Substitutions in a Minibinder Against UPF0122 Protein CLOST_1581

The target is UPF0122 protein CLOST_1581, from Bacillota.

Target sequence: MELKKIVEIAQLLDLYGNLLTKKQKDVMEQYYNEDLSLSEISENLEISRQAIYDTIKRSEKLLYQYEEQLKFNDLILQKKHDFKNLINGLENLKTSIMSKDEVKMLTKINELIDYCKELSE

Starting binder sequence: MYELRKEARRYREAGIVGEEFQRVLVGILRRMRARAIAAGDKRRTRVANAFLSHVKKDPQEVYELIMQYV

The predicted pose of the binder on its target:
């Protein structure tokens, strides 16, 4: 299984797992959280391996569909990116302060203010 | 998790590459896993294990996903 898919599904389960049916959530948690095989889940729930596989595939599709409509994971990732940029700007401002370059300090402060205004829109 | 991402980035920016960087990532991932286990977070434990199983094959992908999602 692709590493990116494992990571993505974990994030989507955090956001949308409660929108799945109880059966879908149980199957997905055993598969993605407990790392159980289809055979092991089949034994635990007394459902055929094919039905477990179909449930996983449908549940994955639903999670991606919820994200496509709601975009909550995209928002979280965008916020992380925005804070990374802000932190980098603040680090550069610290460098200007250490050099005692008042023109650079004010320029960077104004850039950070403008950036924050842009993020708030 | 911020401190673990910051640690990984510092090693990369210091020019640590190859097997040494792989060992750095493994150390960070093992600490991430230990924290998830202590918190009872089975989902994050599974994610850490998936990272550990992939780090030798593609440490760049592991690094990028840590920076993006963790």
């Amino acid at each position: 299984m692709e590493l990116k898919k494992i990571v993505e599904i974990a994030q989507l389960l955090d956001l949308y797992g409660n929108l799945l049916t109880k059966k879908q959530k149980d199957v997905m948690e055993q598969y993605y959280n407990e790392d159980l095989s289809l055979s092991e889940i089949s034994e635990n729930l007394e459902i055929s391996r094919q039905a477990i596989y179909d449930t996983i595939k449908r549940s994955e599709k639903l999670l991606y569909q919820y994200e496509e409509q709601l975009k909550f994971n995209d928002l979280i990732l965008q916020k992380k990116h925005d804070f990374k940029n802000l932190i980098n700007g603040l680090e550069n401002l610290k460098t200007s302060i250490m050099s005692k370059d008042e023109v650079k300090m004010l320029t960077k402060i104004n850039e950070l203010i403008d950036y924050c205004k842009e993020l708030s829109e | 998790m911020y401190e673990l991402r910051k640690e990984a980035r510092r090693y990369r920016e210091a020019g640590i590459v190859g097997e040494e960087f792989q060992r750095v990532l493994v150390g960070i991932l093992r600490r991430m896993r230990a924290r998830a286990i202590a918190a009872g977070d089975k989902r994050r434990t599974r994610v850490a294990n998936a990272f550990l199983s992939h780090v030798k094959k593609d440490p760049q992908e592991v690094y990028e996903l840590i920076m993006q999602y963790v």

The structures described here are computed, not measured, and each effect on binding is likewise a calculation, judged from how a structure prediction model rated the interface.

Trial 1. The first variant, R43L + H54Q, changes two residues on the binder's helix 3 and is computed to be unfavorable relative to the starting design, which remains the current lead. In that lead, binder Arg43 packs against target Ala10, Leu13 and Asn33, hydrogen-bonds to Asn33 and forms a salt bridge with Asp14, while His54 rests on target Leu3. The variant is not placed reliably on the target. A likely factor is that leucine has no charge with which to answer Asp14, though the two substitutions are not separated.

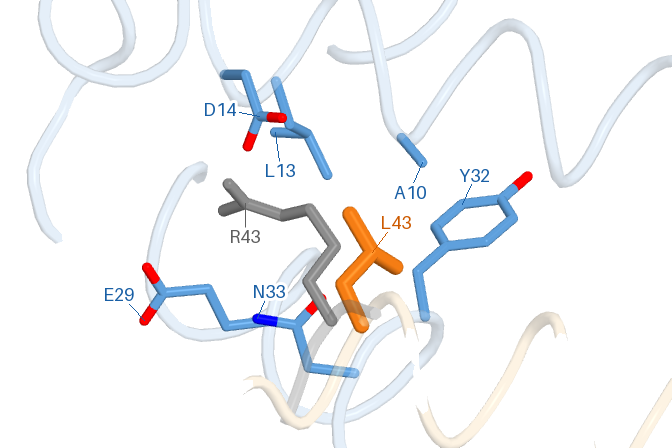
R43L, with the old side chain in gray, the new one in orange, and target residues Ala10, Leu13, Asp14, Glu29, Tyr32 and Asn33 in blue. Dashes in these pictures mark polar contacts in a single prediction; a bond that most other predictions lack is treated as absent in the text.

Trial 2. K42L, a single substitution on helix 3, is computed to be unfavorable, and the current lead is kept. Binder Lys42 lies against target Glu34 and pairs with it in a salt bridge. Leucine is nonpolar and cannot form that pair, which probably contributes to the result. The prediction gives no dependable position for Leu42, so any new contacts remain unknown.

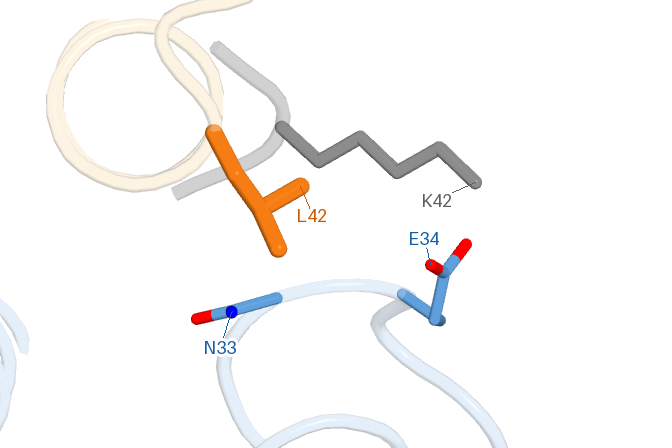
K42L, laid onto the pose of the earlier design, beside target residues Asn33 and Glu34.

Trial 3. R12Y + S53E alters helix 1 and helix 3 together, and is computed to be favorable; it becomes the current lead. The contacts do not explain why. Neither Arg12 nor Ser53 touches the target steadily beforehand, and Tyr12 does not afterward. Glu53 comes near target Asp35, a like charge that would not be expected to help by itself. The gain therefore belongs to the pair, with its source unresolved.

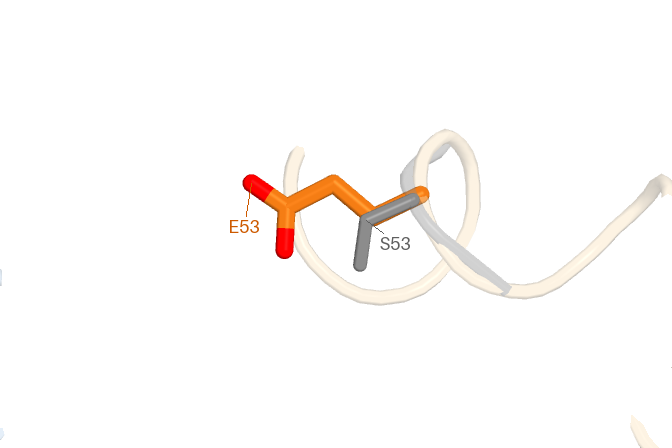
S53E, where no target residue lies close enough to be drawn.

Trial 4. For R43E + Q68H, on helices 3 and 4, the computed effect is strongly unfavorable, so the current lead stands. Its Arg43 forms salt bridges with both Asp14 and Glu29 of the target, besides packing on Ala10, Leu13 and Asn33 and hydrogen-bonding to Asn33. Gln68 makes only light contact with target Leu77. The variant's pose is uncertain, but glutamate would bring negative charge to an already acidic site, a plausible reason for the loss. The share due to His68 is unknown.

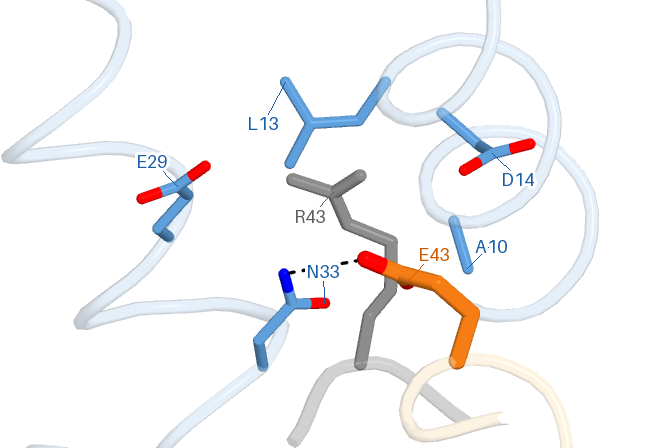
R43E, with target residues Ala10, Leu13, Asp14, Glu29 and Asn33.

Trial 5. R46A + V62I, on helices 3 and 4, is computed to be strongly unfavorable, and the variant is set aside. In the current lead, binder Arg46 packs on target Ile6, Asn33 and Asp35 and forms a salt bridge with Asp35; Val62 only grazes Leu3. Alanine is small and uncharged, so it can supply neither the reach nor the charge of arginine. That probably matters here, although V62I was changed at the same time and the new pose is not trustworthy.

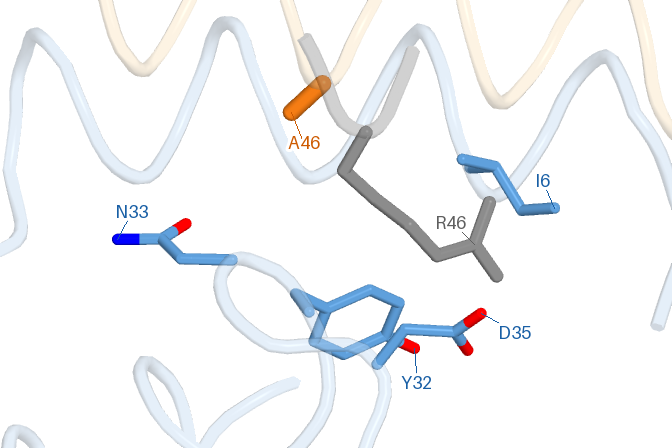
R46A, laid onto the pose of the earlier design, near target residues Ile6, Tyr32, Asn33 and Asp35.

Trial 6. R44L + R46I + Y69L is computed to be strongly unfavorable, leaving the current lead in place. Arg44 and Arg46, on helix 3, form salt bridges with target Asp14 and Asp35 respectively. Tyr69, on helix 4, packs on Val7, Glu8, Gln11 and Leu77 and hydrogen-bonds to Glu8, while its backbone hydrogen-bonds to Gln11 and Lys80. Removing two positive charges that face acidic residues is a reasonable explanation, but the three effects cannot be divided, and the prediction does not settle how the variant would sit.

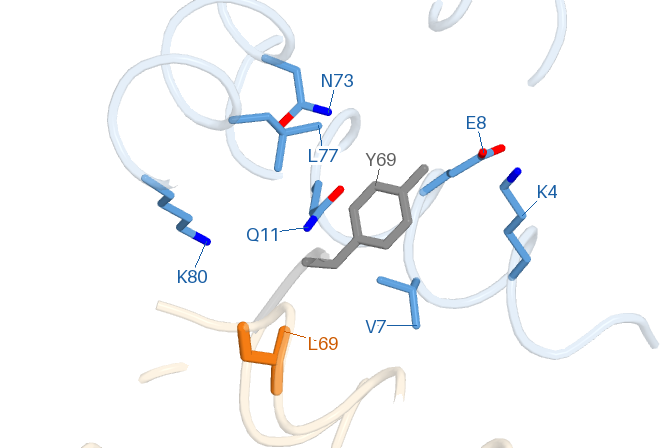
Y69L, with target residues Lys4, Val7, Glu8, Gln11, Asn73, Leu77 and Lys80.

Trial 7. K42E + F51L + Q68M is another variant computed to be strongly unfavorable, and the current lead does not change. Lys42 touches target Asn33 and Glu34 lightly, Phe51 packs on Leu3 and Val7, and Gln68 brushes Leu77. No reliable arrangement is predicted for the replacements. Glu42 would set a negative charge near Glu34, which may be part of the problem; the contributions of Leu51 and Met68 remain open.

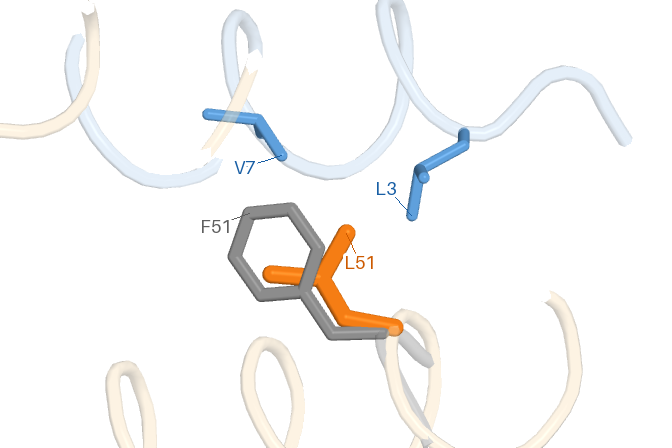
F51L, laid onto the pose of the earlier design, with target residues Leu3 and Val7.

Trial 8. K6E + R43S, on helices 1 and 3, is computed to be unfavorable, and the current lead is retained. Here the new contacts can be read. Lys6 gives up its salt bridge with target Glu91, and Glu6 finds no steady partner. Ser43 touches Ala10, Asp14 and Asn33 only lightly, without arginine's salt bridges to Asp14 and Glu29. Arg44 also loses its salt bridge with Asp14. New packing by Arg5 on Lys84 and by Val47 on Val7 does not compensate in the prediction. The lost charge pairing is the likely cause, shared between the two sites.

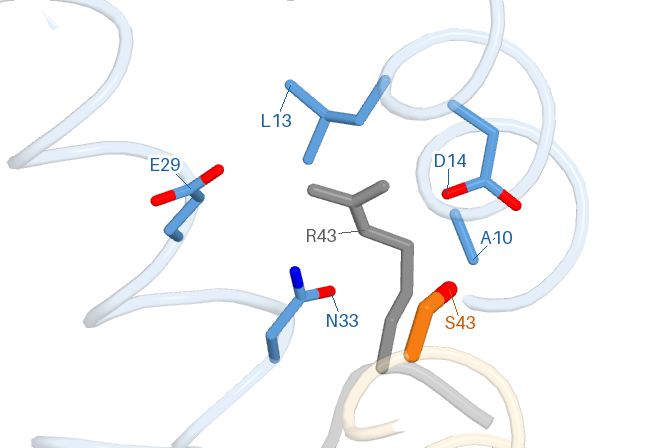
R43S, with target residues Ala10, Leu13, Asp14, Glu29 and Asn33.

Trial 9. L65Y, alone on helix 4, is computed to be unfavorable in this setting, so the current lead carries on. Binder Leu65 packs on target Leu3 and Lys4. Tyrosine is larger and carries a polar hydroxyl group; perhaps the site, as arranged in this lead, does not accommodate it well. That is tentative, because the variant's pose is unclear and no specific clash or lost contact can be named.

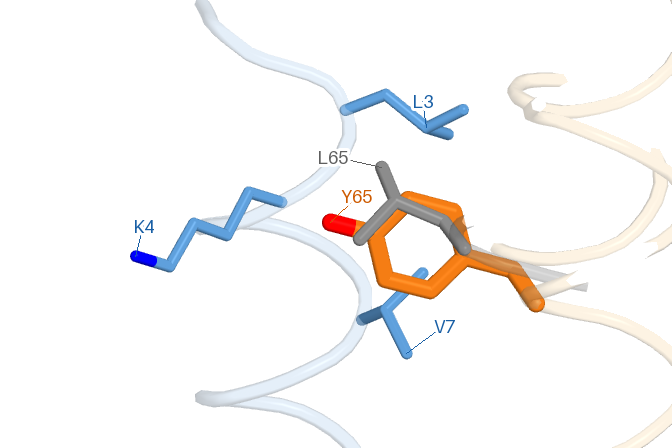
L65Y, with target residues Leu3, Lys4 and Val7.

Trial 10. Y2K + Y69V + V70R changes both ends of the binder and is computed to be strongly unfavorable; the current lead holds. Tyr2 packs on target Ile87. Tyr69 packs on Val7, Glu8, Gln11 and Leu77 and hydrogen-bonds to Glu8, with further backbone hydrogen bonds to Gln11 and Lys80. Val70 makes slight contact with Lys80. Valine is smaller than tyrosine and lacks its hydroxyl, so reduced contact at position 69 may contribute. The variant is not confidently docked, and no single substitution can be blamed.

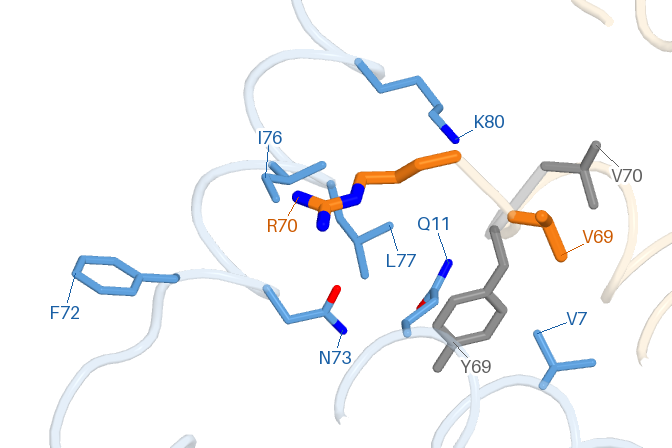
Y69V and V70R, laid onto the pose of the earlier design, with target residues Val7, Gln11, Phe72, Asn73, Ile76, Leu77 and Lys80.

Trial 11. F51M, a single substitution on helix 3, is computed to be favorable and gives a new current lead. Met51 keeps the packing of Phe51 on target Leu3 and Val7, and Leu65 now reaches Val7 as well. In exchange, Tyr69 loses its hydrogen bond to Glu8 and its packing on Leu77. A flexible, nonpolar methionine probably suits this greasy surface while letting neighboring side chains settle differently.

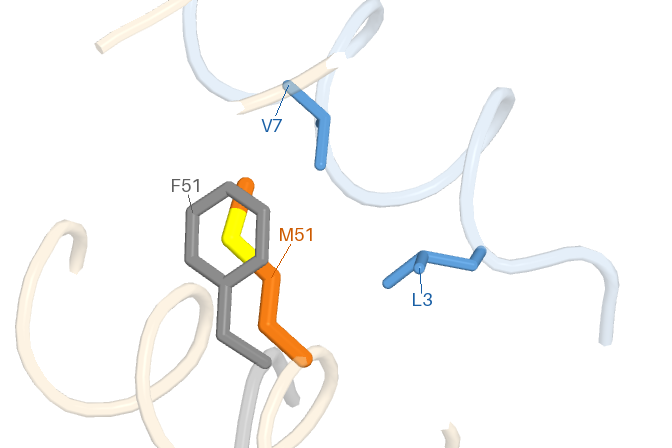
F51M, with target residues Leu3 and Val7.

Trial 12. A34E + K56R + L65Y, spread over helices 2, 3 and 4, is computed to be favorable, and this variant becomes the current lead. Positions 34 and 56 touch nothing on the target before or after. Tyr65 packs on Leu3, Lys4 and Val7, just as Leu65 does, and Tyr69 gains a hydrogen bond to Asp14. Tyr2 no longer packs on Ile87, nor Arg9 on Lys84, while Arg5 moves out of the neighborhood of like-charged Lys80. Tyrosine at 65 is evidently tolerated in this context, but the contacts do not show which substitution brings the gain.

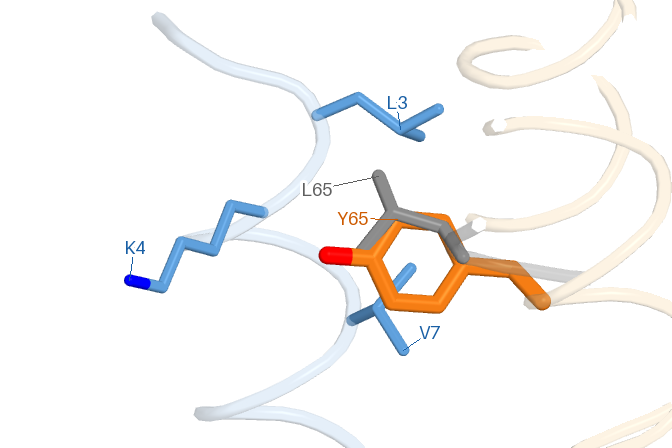
L65Y, with target residues Leu3, Lys4 and Val7.

Trial 13. Y69L, tested alone on helix 4, is computed to be unfavorable, and the current lead is unchanged. Its Tyr69 packs on target Val7, Ala10, Gln11 and Asp14 and hydrogen-bonds to Asp14. Leu69 retains none of these contacts; only a backbone hydrogen bond to Lys80 is seen. Leucine has no hydroxyl group to replace the lost hydrogen bond, which likely accounts for some of the decline.

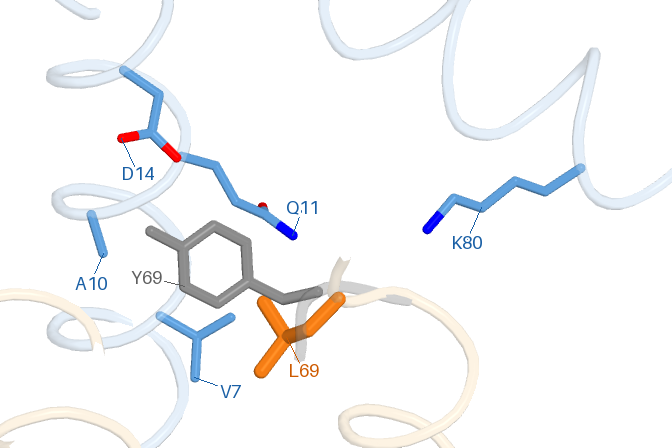
Y69L, with target residues Val7, Ala10, Gln11, Asp14 and Lys80.

Trial 14. A50F + Y69F, on helices 3 and 4, is computed to be strongly unfavorable, so the current lead remains. Ala50 packs on target Ile6, and Tyr69 makes the contacts described in the previous trial. Phenylalanine at 69 keeps an aromatic ring but not the hydroxyl, while Phe50 is far bulkier than alanine. Crowding at position 50 is one possible cause. With no firm pose and two substitutions made together, it stays a possibility.

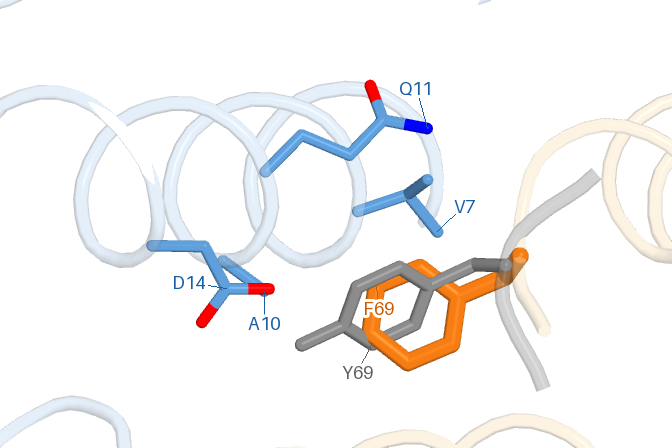
Y69F, with target residues Val7, Ala10, Gln11 and Asp14.

Trial 15. M67E + Y69L, both on helix 4, is computed to be favorable and replaces the current lead. Met67 barely meets target Lys80, whereas Glu67 forms a salt bridge with Lys84. Leu69 packs on Val7 and Gln11, though tyrosine's hydrogen bond to Asp14 is gone. Tyr2 gains a hydrogen bond to Glu91, and Arg9 one to Asn88. Since Y69L alone is unfavorable against the same lead, M67E makes the difference in the leucine background, plausibly through its opposite charge to Lys84. M67E with Tyr69 retained is untested.

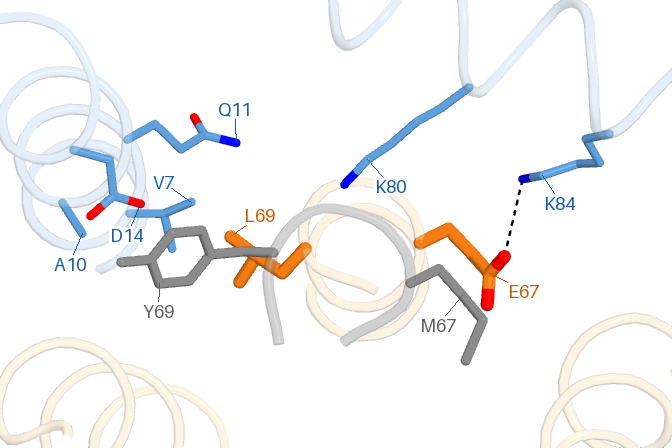
Y69L and M67E, with target residues Val7, Ala10, Gln11, Asp14, Lys80 and Lys84.

Trial 16. Y2L + R46E + L69N, on helices 1, 3 and 4, is computed to be strongly unfavorable, and the current lead survives. Tyr2 hydrogen-bonds to target Glu91, and Leu69 packs on Val7 and Gln11. Arg46 packs on Ile6, Asn33 and Asp35, forms a salt bridge with Asp35 and hydrogen-bonds to the backbone of Tyr32. Glutamate there would oppose Asp35 with like charge, a probable contributor. The variant's own contacts are not predicted reliably, and the other two substitutions may also matter.

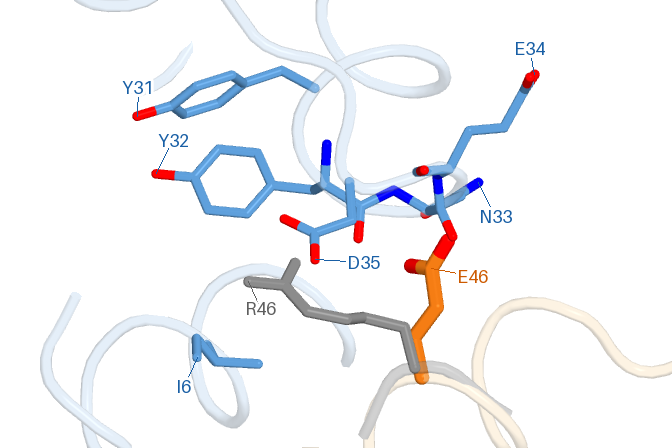
R46E, laid onto the pose of the earlier design, with target residues Ile6, Tyr31, Tyr32, Asn33, Glu34 and Asp35.

Trial 17. H54W + E67R, on helices 3 and 4, is computed to be strongly unfavorable, and the current lead is again kept. His54 packs on target Leu3, and Glu67 forms its salt bridge with Lys84. Arginine at 67 would place positive charge near that lysine, which may explain part of the loss. Tryptophan is also much larger than histidine, but its effect cannot be isolated, and the pose is not secure.

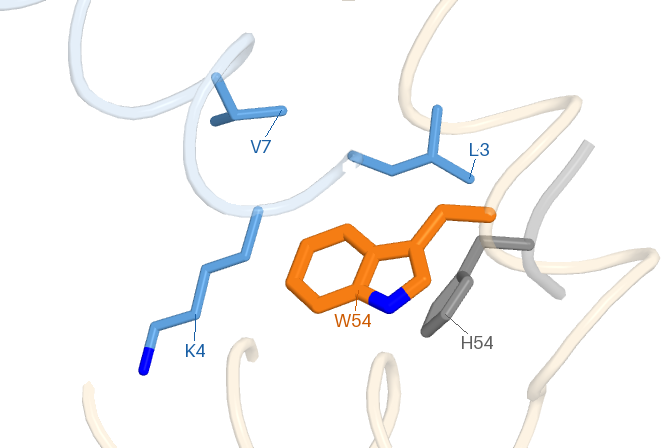
H54W, with target residues Leu3, Lys4 and Val7.

The overall best design is the variant from Trial 15, which carries R12Y, A34E, F51M, S53E, K56R, L65Y, M67E and Y69L. Compared with the starting design, it is computed to be strongly favorable, with a confidently predicted interface.

Final binder sequence: MYELRKEARRYYEAGIVGEEFQRVLVGILRRMRERAIAAGDKRRTRVANAMLEHVRKDPQEVYEYIEQLV

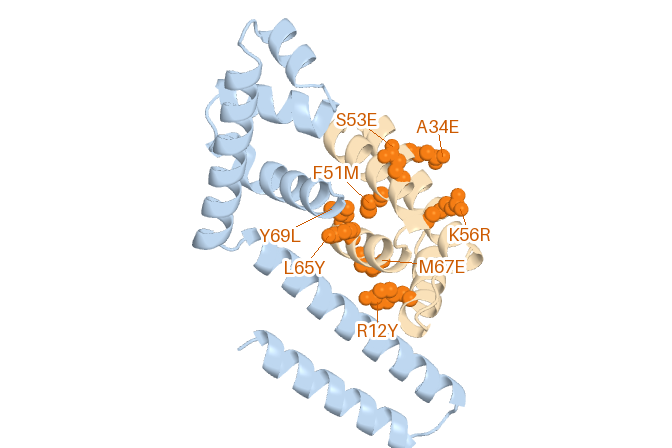
The whole final complex, with the target in pale blue, the binder in pale orange, and the side chains that differ from the starting design as orange spheres.

What the predictions favor for this target is, first, positive charge on the binder's helix 3. Arg43 faces target Asp14 and Glu29, Arg44 faces Asp14, and Arg46 faces Asp35. Every variant that replaces Arg43 or Arg46 is computed to be unfavorable, whether the newcomer is nonpolar, small or acidic, although other substitutions accompany each one. Lys42 near Glu34 also appears worth keeping, since K42L is unfavorable alone.

Next to these charges, target Leu3, Ile6 and Val7 call for nonpolar contact. Methionine at 51 is favored over phenylalanine, and small Ala50 fits against Ile6; a bulky residue there is suspect but not tested alone. His54 on Leu3 is best left as it is, though neither replacement was isolated. Position 65 depends on context: tyrosine is unfavorable in one lead and part of a favorable set in a later one.

On helix 4, an acidic residue at 67 suits target Lys84. Position 69 should keep contact with Val7 and Gln11, and leucine does so favorably when Glu67 is present, but not without it. The main things to avoid are acidic side chains facing Asp14, Glu29 or Asp35, and positive charge at 67 facing Lys84. The gains that came with substitutions at positions 12, 34, 53 and 56 remain unexplained by contacts and offer no firm rule.